The starting design is a nanobody that sits against a largely hydrophobic patch of strands and loops on UbiE/COQ5, a bacterial methyltransferase of ubiquinone and menaquinone biosynthesis.

The target sequence: MDMLSIARQKSNQVTWIEGDMTQFELKQKFNIITIFCDSLNYLSTDKDVKKTFQTVFHHLSDNGVFIFDVHTAYKMNTLFNNQSYIDETDNVFVGWDAIKGKEPLSVYHEMTFFVMQQDRSYQRFDESHYQRTFYEDTYKNFLKQVGFTDIKTFTDFNIEEHNENAHRLFFVVQK

The starting nanobody: EVQLVESGGGVVQPGGSLRLSCVASRITYPLILMAWYRQTPGNQRDWLATIVIGGNTFYADSVKGRFTVSRDNAKNTVYLQMNSLRPEDTALYYCRDFVFDYWGQGTLVTVSS

This is the structural model for those sequences.
Amino acid sequence: MDMLSIARQKSNQVTWIEGDMTQFELKQKFNIITIFCDSLNYLSTDKDVKKTFQTVFHHLSDNGVFIFDVHTAYKMNTLFNNQSYIDETDNVFVGWDAIKGKEPLSVYHEMTFFVMQQDRSYQRFDESHYQRTFYEDTYKNFLKQVGFTDIKTFTDFNIEEHNENAHRLFFVVQK
Amino acid sequence: EVQLVESGGGVVQPGGSLRLSCVASRITYPLILMAWYRQTPGNQRDWLATIVIGGNTFYADSVKGRFTVSRDNAKNTVYLQMNSLRPEDTALYYCRDFVFDYWGQGTLVTVSS
Repeated sequence: MDMLSIARQKSNQVTWIEGDMTQFELKQKFNIITIFCDSLNYLSTDKDVKKTFQTVFHHLSDNGVFIFDVHTAYKMNTLFNNQSYIDETDNVFVGWDAIKGKEPLSVYHEMTFFVMQQDRSYQRFDESHYQRTFYEDTYKNFLKQVGFTDIKTFTDFNIEEHNENAHRLFFVVQK
Repeated sequence: EVQLVESGGGVVQPGGSLRLSCVASRITYPLILMAWYRQTPGNQRDWLATIVIGGNTFYADSVKGRFTVSRDNAKNTVYLQMNSLRPEDTALYYCRDFVFDYWGQGTLVTVSS
């Protein structure tokens, strides 16, 4: 199940909002807006990514910080490039095909779950999900086009590996 | 799995100070967005302070001017310096990593005469 969530930091509390990240309108601005756990990668087009950035820009205070993470191009070209995975827990068997999509740096996740019931039978669930990422510089260009000026990036923590081998890319962005 | 361990809690007189630490272990990414919360019996956890990797900090009105959040990236540690403590600051204090929503087990602060 995909959850689109935007956490905001106000003077007293963090609020999680479930909704369409490309189109929302709240009557106030926030100091921190986050989109974590590769949730941005569920947007299928560069247009929707830019719309999301525009919506965030509108809701971010002047000194606010926007933070998000995405799959790296390396991850899409390796782990998600026509690879199959099997995983099993005590109660769940998962068959997962990560099939290269038609768009650059895209993937279809075709997942089959067998979930053990109390009577020891298995219930089957099938899910199909589409994700797409972009190169770091492409995201930076989208952010600049929207009006963000201070853009910093960070990757999975392994000082001895080159950035190109990271699986996760974090953006920390200000107006 | 990331583990967050808080320490530095204890008993202190009103007007006193304490410094809490939150050490992250088994982390595979920098501490991007970290926060401190506290909880009193029968209540929900209250947000206190947030620190972003770039240095930005944010505080709840109830602690602004008395509490200071800081970080030591070399030690994967976030701190909460608490000054001018009051009896109502008595609580279990937690740190939180927002990236994967991890919480520590908490450290108890008691402010009493």

Residues are numbered sequentially along each chain, not by an antibody scheme. In CDR1, the binder's T28 forms a backbone hydrogen bond with target F157, while Y29, P30, I32 and L33 lie against the target's I32, F36, I67, F154, F157 and F170. In CDR2, I53, N56 and F58 meet target F154, V65, N31 and I32. In CDR3, F98 rests on target V14 and W16, and V99 and F100 reach target F36, C37, R168 and F170. The framework's W47 lies near the target's N-terminus.

Every structure and binding effect here comes from computation, with nothing measured. Each design makes substitutions in the running best, which at first is this nanobody.

Is a design with Y29V, T50H and F98W a better binder than the running best? No, it is predicted to bind worse. The nanobody adopts a different pose, with W98 on target K152, F154, I159 and V172, far from the old site on V14 and W16. H50 also meets target I159, while V29 loses the tyrosine's contact with target F170. With so much rearranged, no single substitution can be blamed.

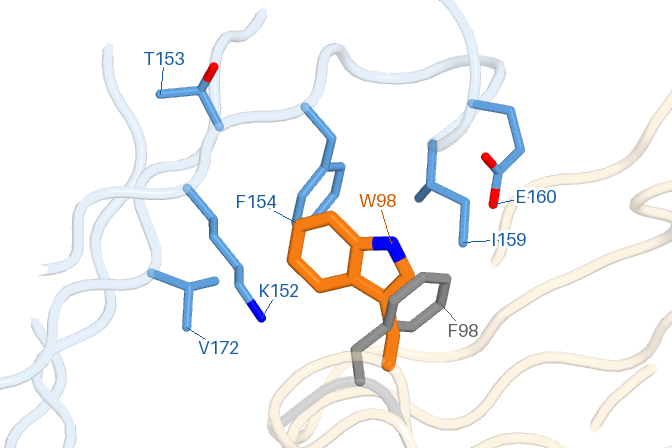
F98W near target K152, F154, I159 and V172, with the old binder laid onto the new pose, the old side chain gray, the new one orange and target residues blue. The close-ups each come from a single predicted structure, whose polar contacts are dashed; the discussion ignores those that don't recur across predictions.

Which way does F98L alone move binding? Downward, in the prediction. Leucine gives up the ring's packing on target V14 and W16 and only grazes target F36. The pose shifts, and the binder's W47 and F100 lose contacts too, suggesting that the larger ring helps steady this early arrangement.

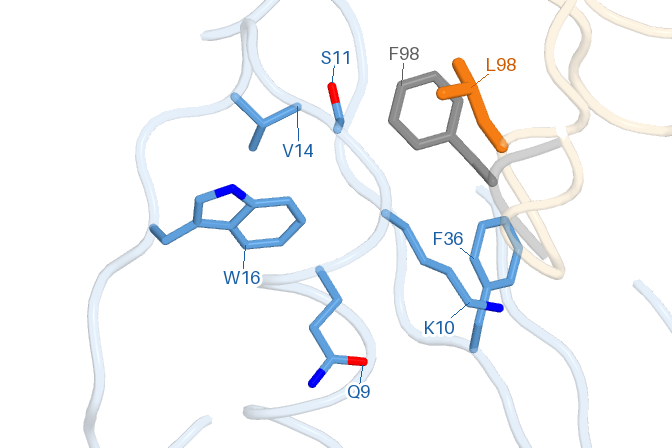
F98L with target V14, W16 and F36.

Would I32V, N56S and R96A hurt the binder's grip? Yes, predicted binding is far weaker, and the model cannot place the nanobody reliably. All three side chains shrink. The binder's I32 had lain against target F154 and F170, N56 against V65, and R96 only lightly against W16. Lost hydrophobic bulk at 32 is a plausible cause, but it is not isolated.

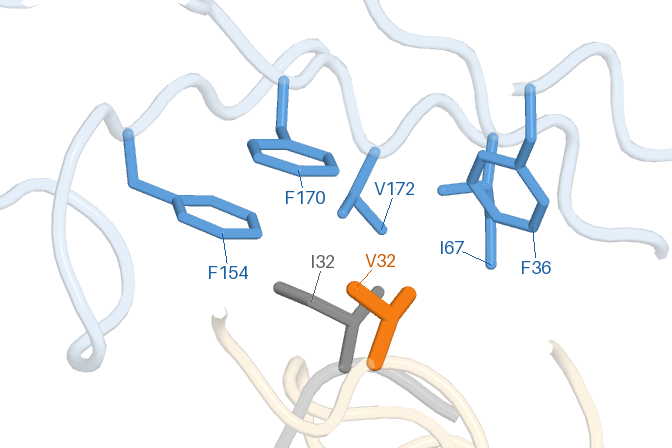
I32V with target F36, I67, F154 and F170.

Would you expect V52T and F100G to loosen the hold? Yes, the modelled hold loosens greatly, again without a trustworthy pose. V52T adds a hydroxyl at the edge of the target's hydrophobic I32, V65, I67 and V172. F100G removes the ring that lay on target C37 and R168. This design cannot separate their effects.

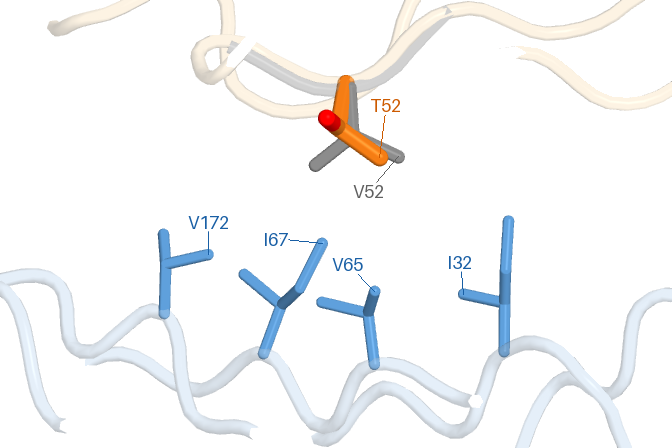
V52T, laid onto the earlier pose, near target I32, V65, I67 and V172.

Would N56R with F100G count as affinity maturation? Yes, predicted affinity rises, and this becomes the running best. R56 trades asparagine's packing on target V65 for a hydrogen bond to the backbone of target N63, a loop its long side chain can reach. G100 makes no lasting contact, and the binder's W47 leaves target Q9. The new bond may explain the gain, though the credit is shared. Evidently the ring at 100 is dispensable in this setting.

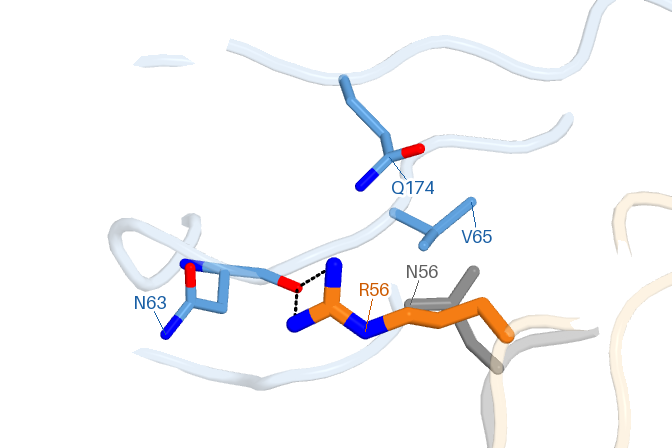
N56R with target N63, V65 and Q174.

Does adding I32T, V52A and V99I make a better binder? No, it is predicted to bind far worse, with no dependable pose. Threonine puts a polar group where the binder's I32 met target F154 and F170. Alanine shortens a lightly engaged residue, and isoleucine enlarges one that lay on target F36 and F170. Both designs that shrink position 32 fare badly, although each has other substitutions.

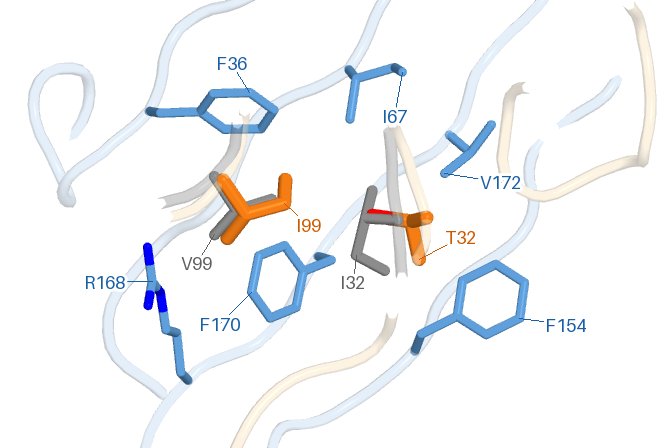
V99I and I32T, laid onto the earlier pose, near target F36, I67, F154 and F170.

In which direction does L33I take binding? Sharply downward, by the prediction. The new isoleucine still meets target I32 and I67 but loses F36. The pose shifts: the binder's P30 and I32 gain contacts, while T28 loses its bond to target F157 and Y29 leaves target D156 and F170. Leucine and isoleucine are equal in size and similarly oily, so shape probably matters, with branching close to the backbone fitting poorly here.

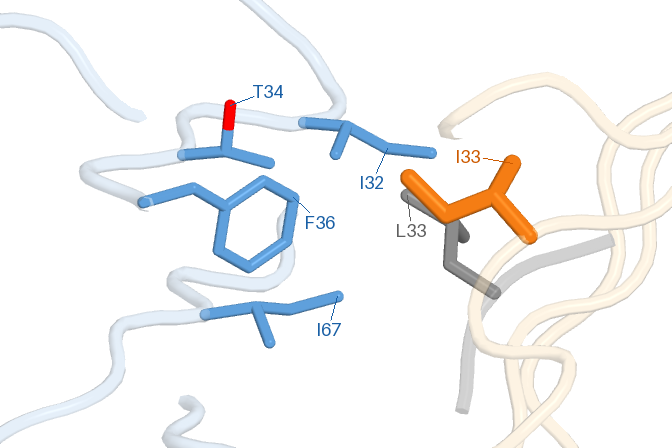
L33I with target I32, T34, F36 and I67.

Would R56I hurt the grip? No, it is predicted to improve it, and the design becomes the running best. The hydrogen bond to target N63 goes, and isoleucine settles against target V65 and Q174. The binder's W47 and T50 also pick up target M1. This lone substitution suggests that covering the valine with a compact hydrophobic side chain is worth more than a bond from a flexible arginine.

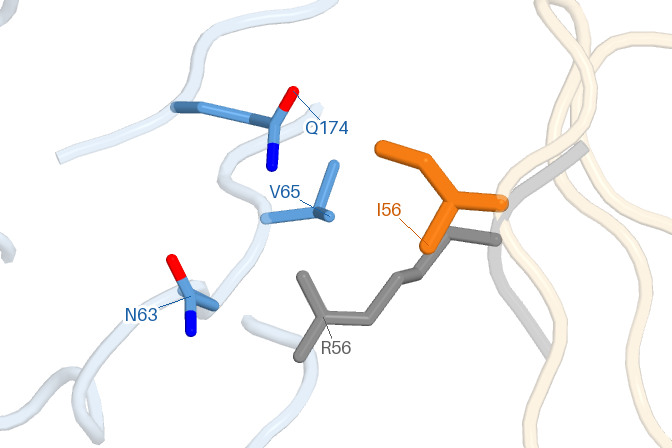
R56I with target N63, V65 and Q174.

Should Y29P and R96P loosen the hold? Yes, the computed hold is far weaker, and no credible pose emerges. Y29P removes the ring that lay on target D156 and F170. R96 had no consistent target contact, but proline restricts the backbone and lacks an amide hydrogen, so either substitution could distort its loop.

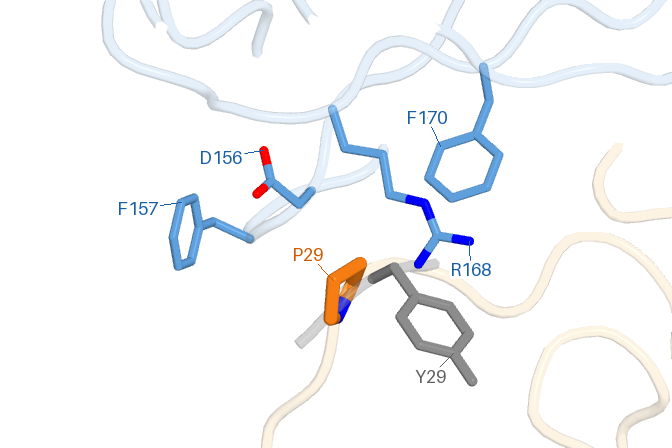
Y29P, laid onto the earlier pose, near target D156, F157 and F170.

Is F58Y an affinity-maturing substitution? No, predicted affinity erodes badly. F58 lay against target N31 and I32, whereas Y58 ends up on target F157 and F170 as the pose shifts. CDR1 loses the T28 backbone bond and the Y29 contacts. The only addition is a hydroxyl, which suggests that the original site lacks room or a suitable partner for it.

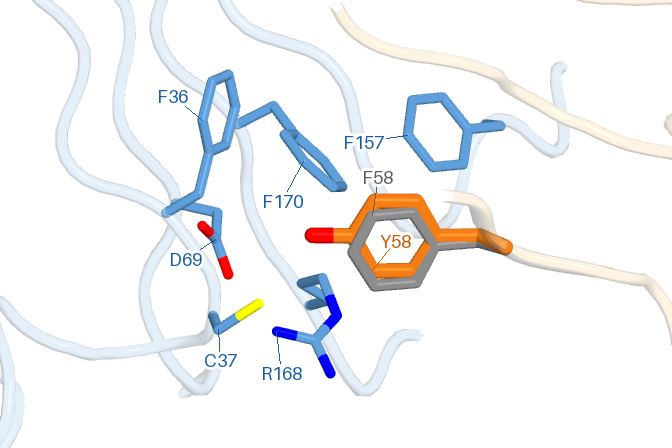
F58Y near target F157 and F170, with the old binder laid onto the new pose.

Does a design with V52T, G54T and V99Y beat the running best? Yes, it is predicted to bind better, and all three are carried forward. Y99 keeps valine's contacts with target F36 and F170, extends to C37 and D69, and hydrogen-bonds to D69 and R168. Tyrosine suits such a site, offering a ring to the aromatic residues and a hydroxyl to the charged ones. T54 reaches target K152, F154 and V172, where glycine had no stable contact, and T52 sits more firmly on target V65.

The substitutions share the credit. The gain comes despite losing the binder's T28 bond to target F157 and its L33 contact with target F36, so neither is essential. V52T, like F100G, has now appeared in both a losing and a winning design, a reminder that context matters.

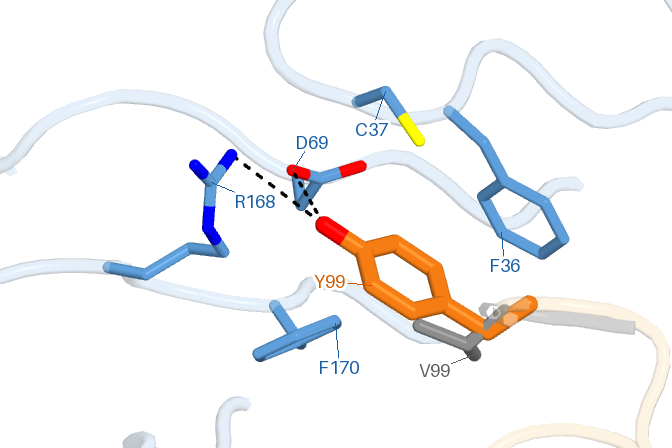
V99Y with target F36, C37, D69, R168 and F170.

Where do T28A and Y99L send binding? Steeply downward, in the model. Leucine keeps target F36 and F170 but loses C37 and the hydrogen bonds to D69 and R168. The binder's Y29 and I32 also shed contacts. T28 had only brushed target D156, so losing the tyrosine is the likelier cause.

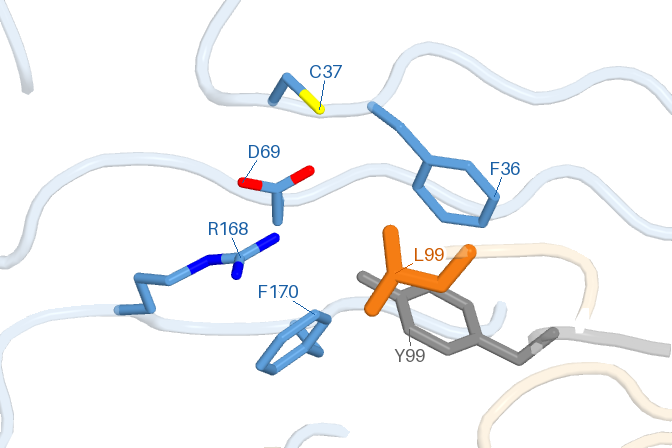
Y99L with target F36, C37, D69, R168 and F170.

Would P30G, L33I and F98M hurt the grip? Yes, they are predicted to weaken it greatly. G30 makes a backbone hydrogen bond with target F157 but gives up proline's packing on target T155 and F170. I33 swaps target I67 for F36, and M98, like the phenylalanine before it, just skims F36. The binder's Y29 loses target F170, and its I32 loses target I67 and V172. L33I was already costly alone, and a more flexible CDR1 may add to the damage.

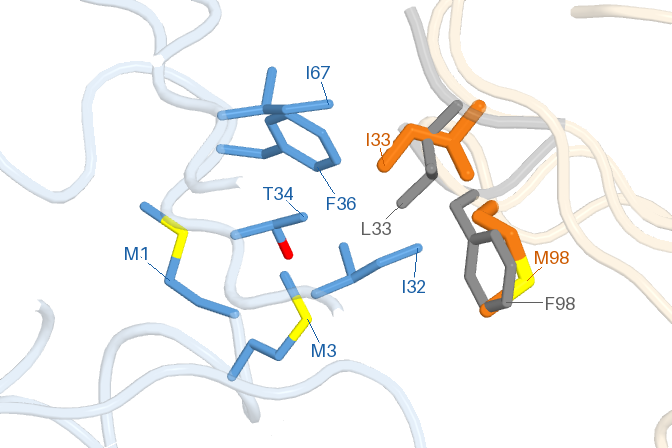
L33I and F98M with target I32, F36 and I67.

Would you expect F58Q and Y99W to loosen the hold? Yes, the predicted hold is much looser. Q58 keeps target N31 and I32 and bonds to the backbone of N63, but loses V65. W99 covers the tyrosine's site and still bonds to target D69, but only packs against R168. Nearby, the binder's T52 loses target V65 and T54 loses target K152. The new bond and larger ring apparently do not make up for a poorer fit.

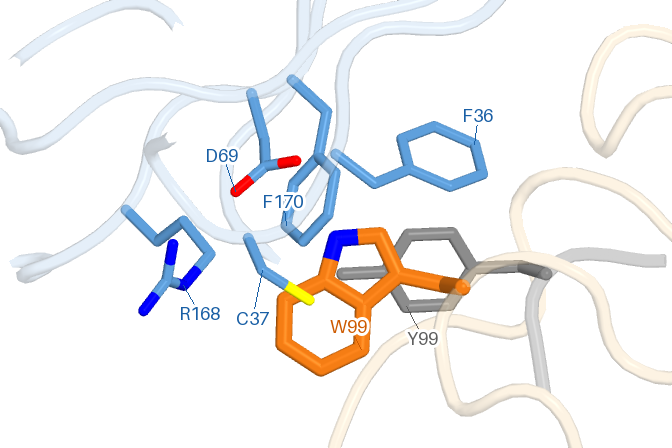
Y99W with target F36, C37, D69, R168 and F170.

Do L33A and I53Y mature affinity? No, computed affinity falls a long way, and the pose becomes uncertain. Alanine removes most of the side chain that met target I32 and I67, while tyrosine adds bulk where I53 met target F154. A cavity, crowding or both could be responsible.

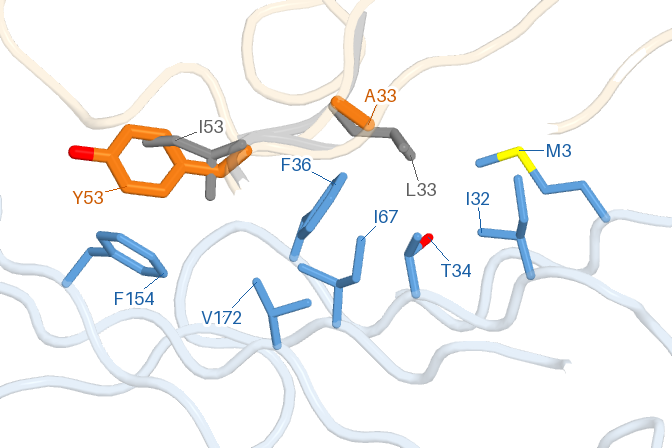
I53Y and L33A, laid onto the earlier pose, near target I32, I67 and F154.

Is the Y29F and T52N design a better binder than the running best? No, it is predicted to be far worse. F29 lies on target R168 instead of F170. N52 is only faintly in touch with target V65, I67 and V172, where threonine had packed on V65. A polar amide may suit that hydrophobic patch poorly, but these modest contact changes do not fully explain so large a drop.

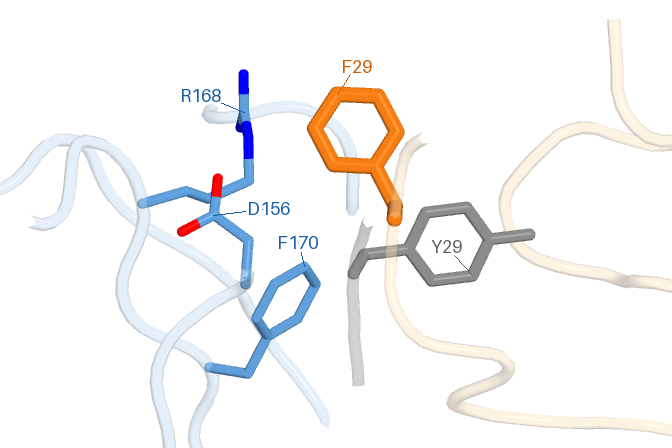
Y29F with target D156, R168 and F170.

Which way does binding go with T28I and Y99L? Far downward, the model predicts. I28 brushes target D156 much as threonine did. L99 again keeps target F36 and F170 without the bonds to D69 and R168, while the binder's I32 loses target F36 and T52 loses target V65. A similar drop with two different residues at 28 strengthens the case that Y99 matters.

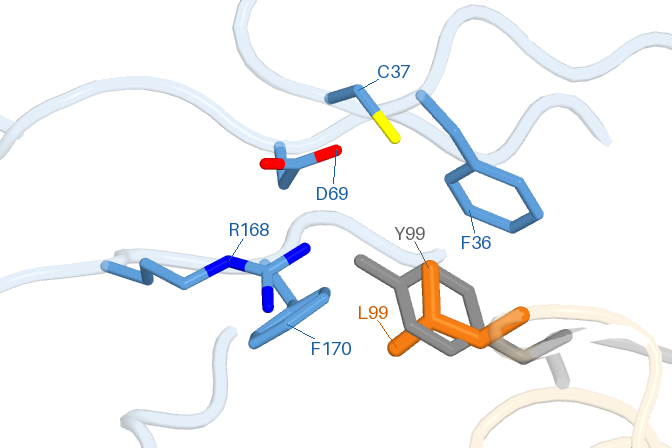
Y99L with target F36, C37, D69, R168 and F170.

The best design overall is the one that introduced V52T, G54T and V99Y, on top of N56I (reached through arginine) and F100G. It is predicted to bind far better than the start, with a confidently modelled interface.

Its sequence: EVQLVESGGGVVQPGGSLRLSCVASRITYPLILMAWYRQTPGNQRDWLATITITGITFYADSVKGRFTVSRDNAKNTVYLQMNSLRPEDTALYYCRDFYGDYWGQGTLVTVSS

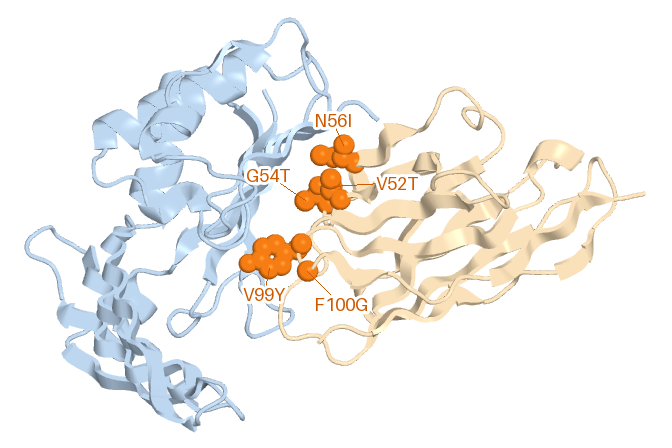
The whole final complex, with the target pale blue, the binder pale orange and the side chains that differ from the start as orange spheres.

For this target, the predictions favor well-fitted hydrophobic packing with a polar anchor at its edge. In CDR1, that means the binder's Y29 and P30 against target F170, a full-sized isoleucine at 32 among target F36, I67, F154, F170 and V172, and leucine at 33 on target I32 and I67. In CDR2, they favor compact branched side chains at 52, 53, 54 and 56, covering target V65, K152, F154, V172 and Q174, with phenylalanine at 58. In CDR3, they favor tyrosine at 99, which both packs between target F36 and F170 and bonds to D69 and R168. Position 100 can do without a side chain.

The clearest things to avoid are L33I and F58Y, each predicted to be very costly alone, and F98L, a plain loss in the starting design. With less certainty, since the substitutions came in groups, the predictions disfavor shrinking position 32, replacing Y29, P30 or Y99, and adding prolines to the loops. They also give little reason to trade close hydrophobic packing for an extra hydrogen bond.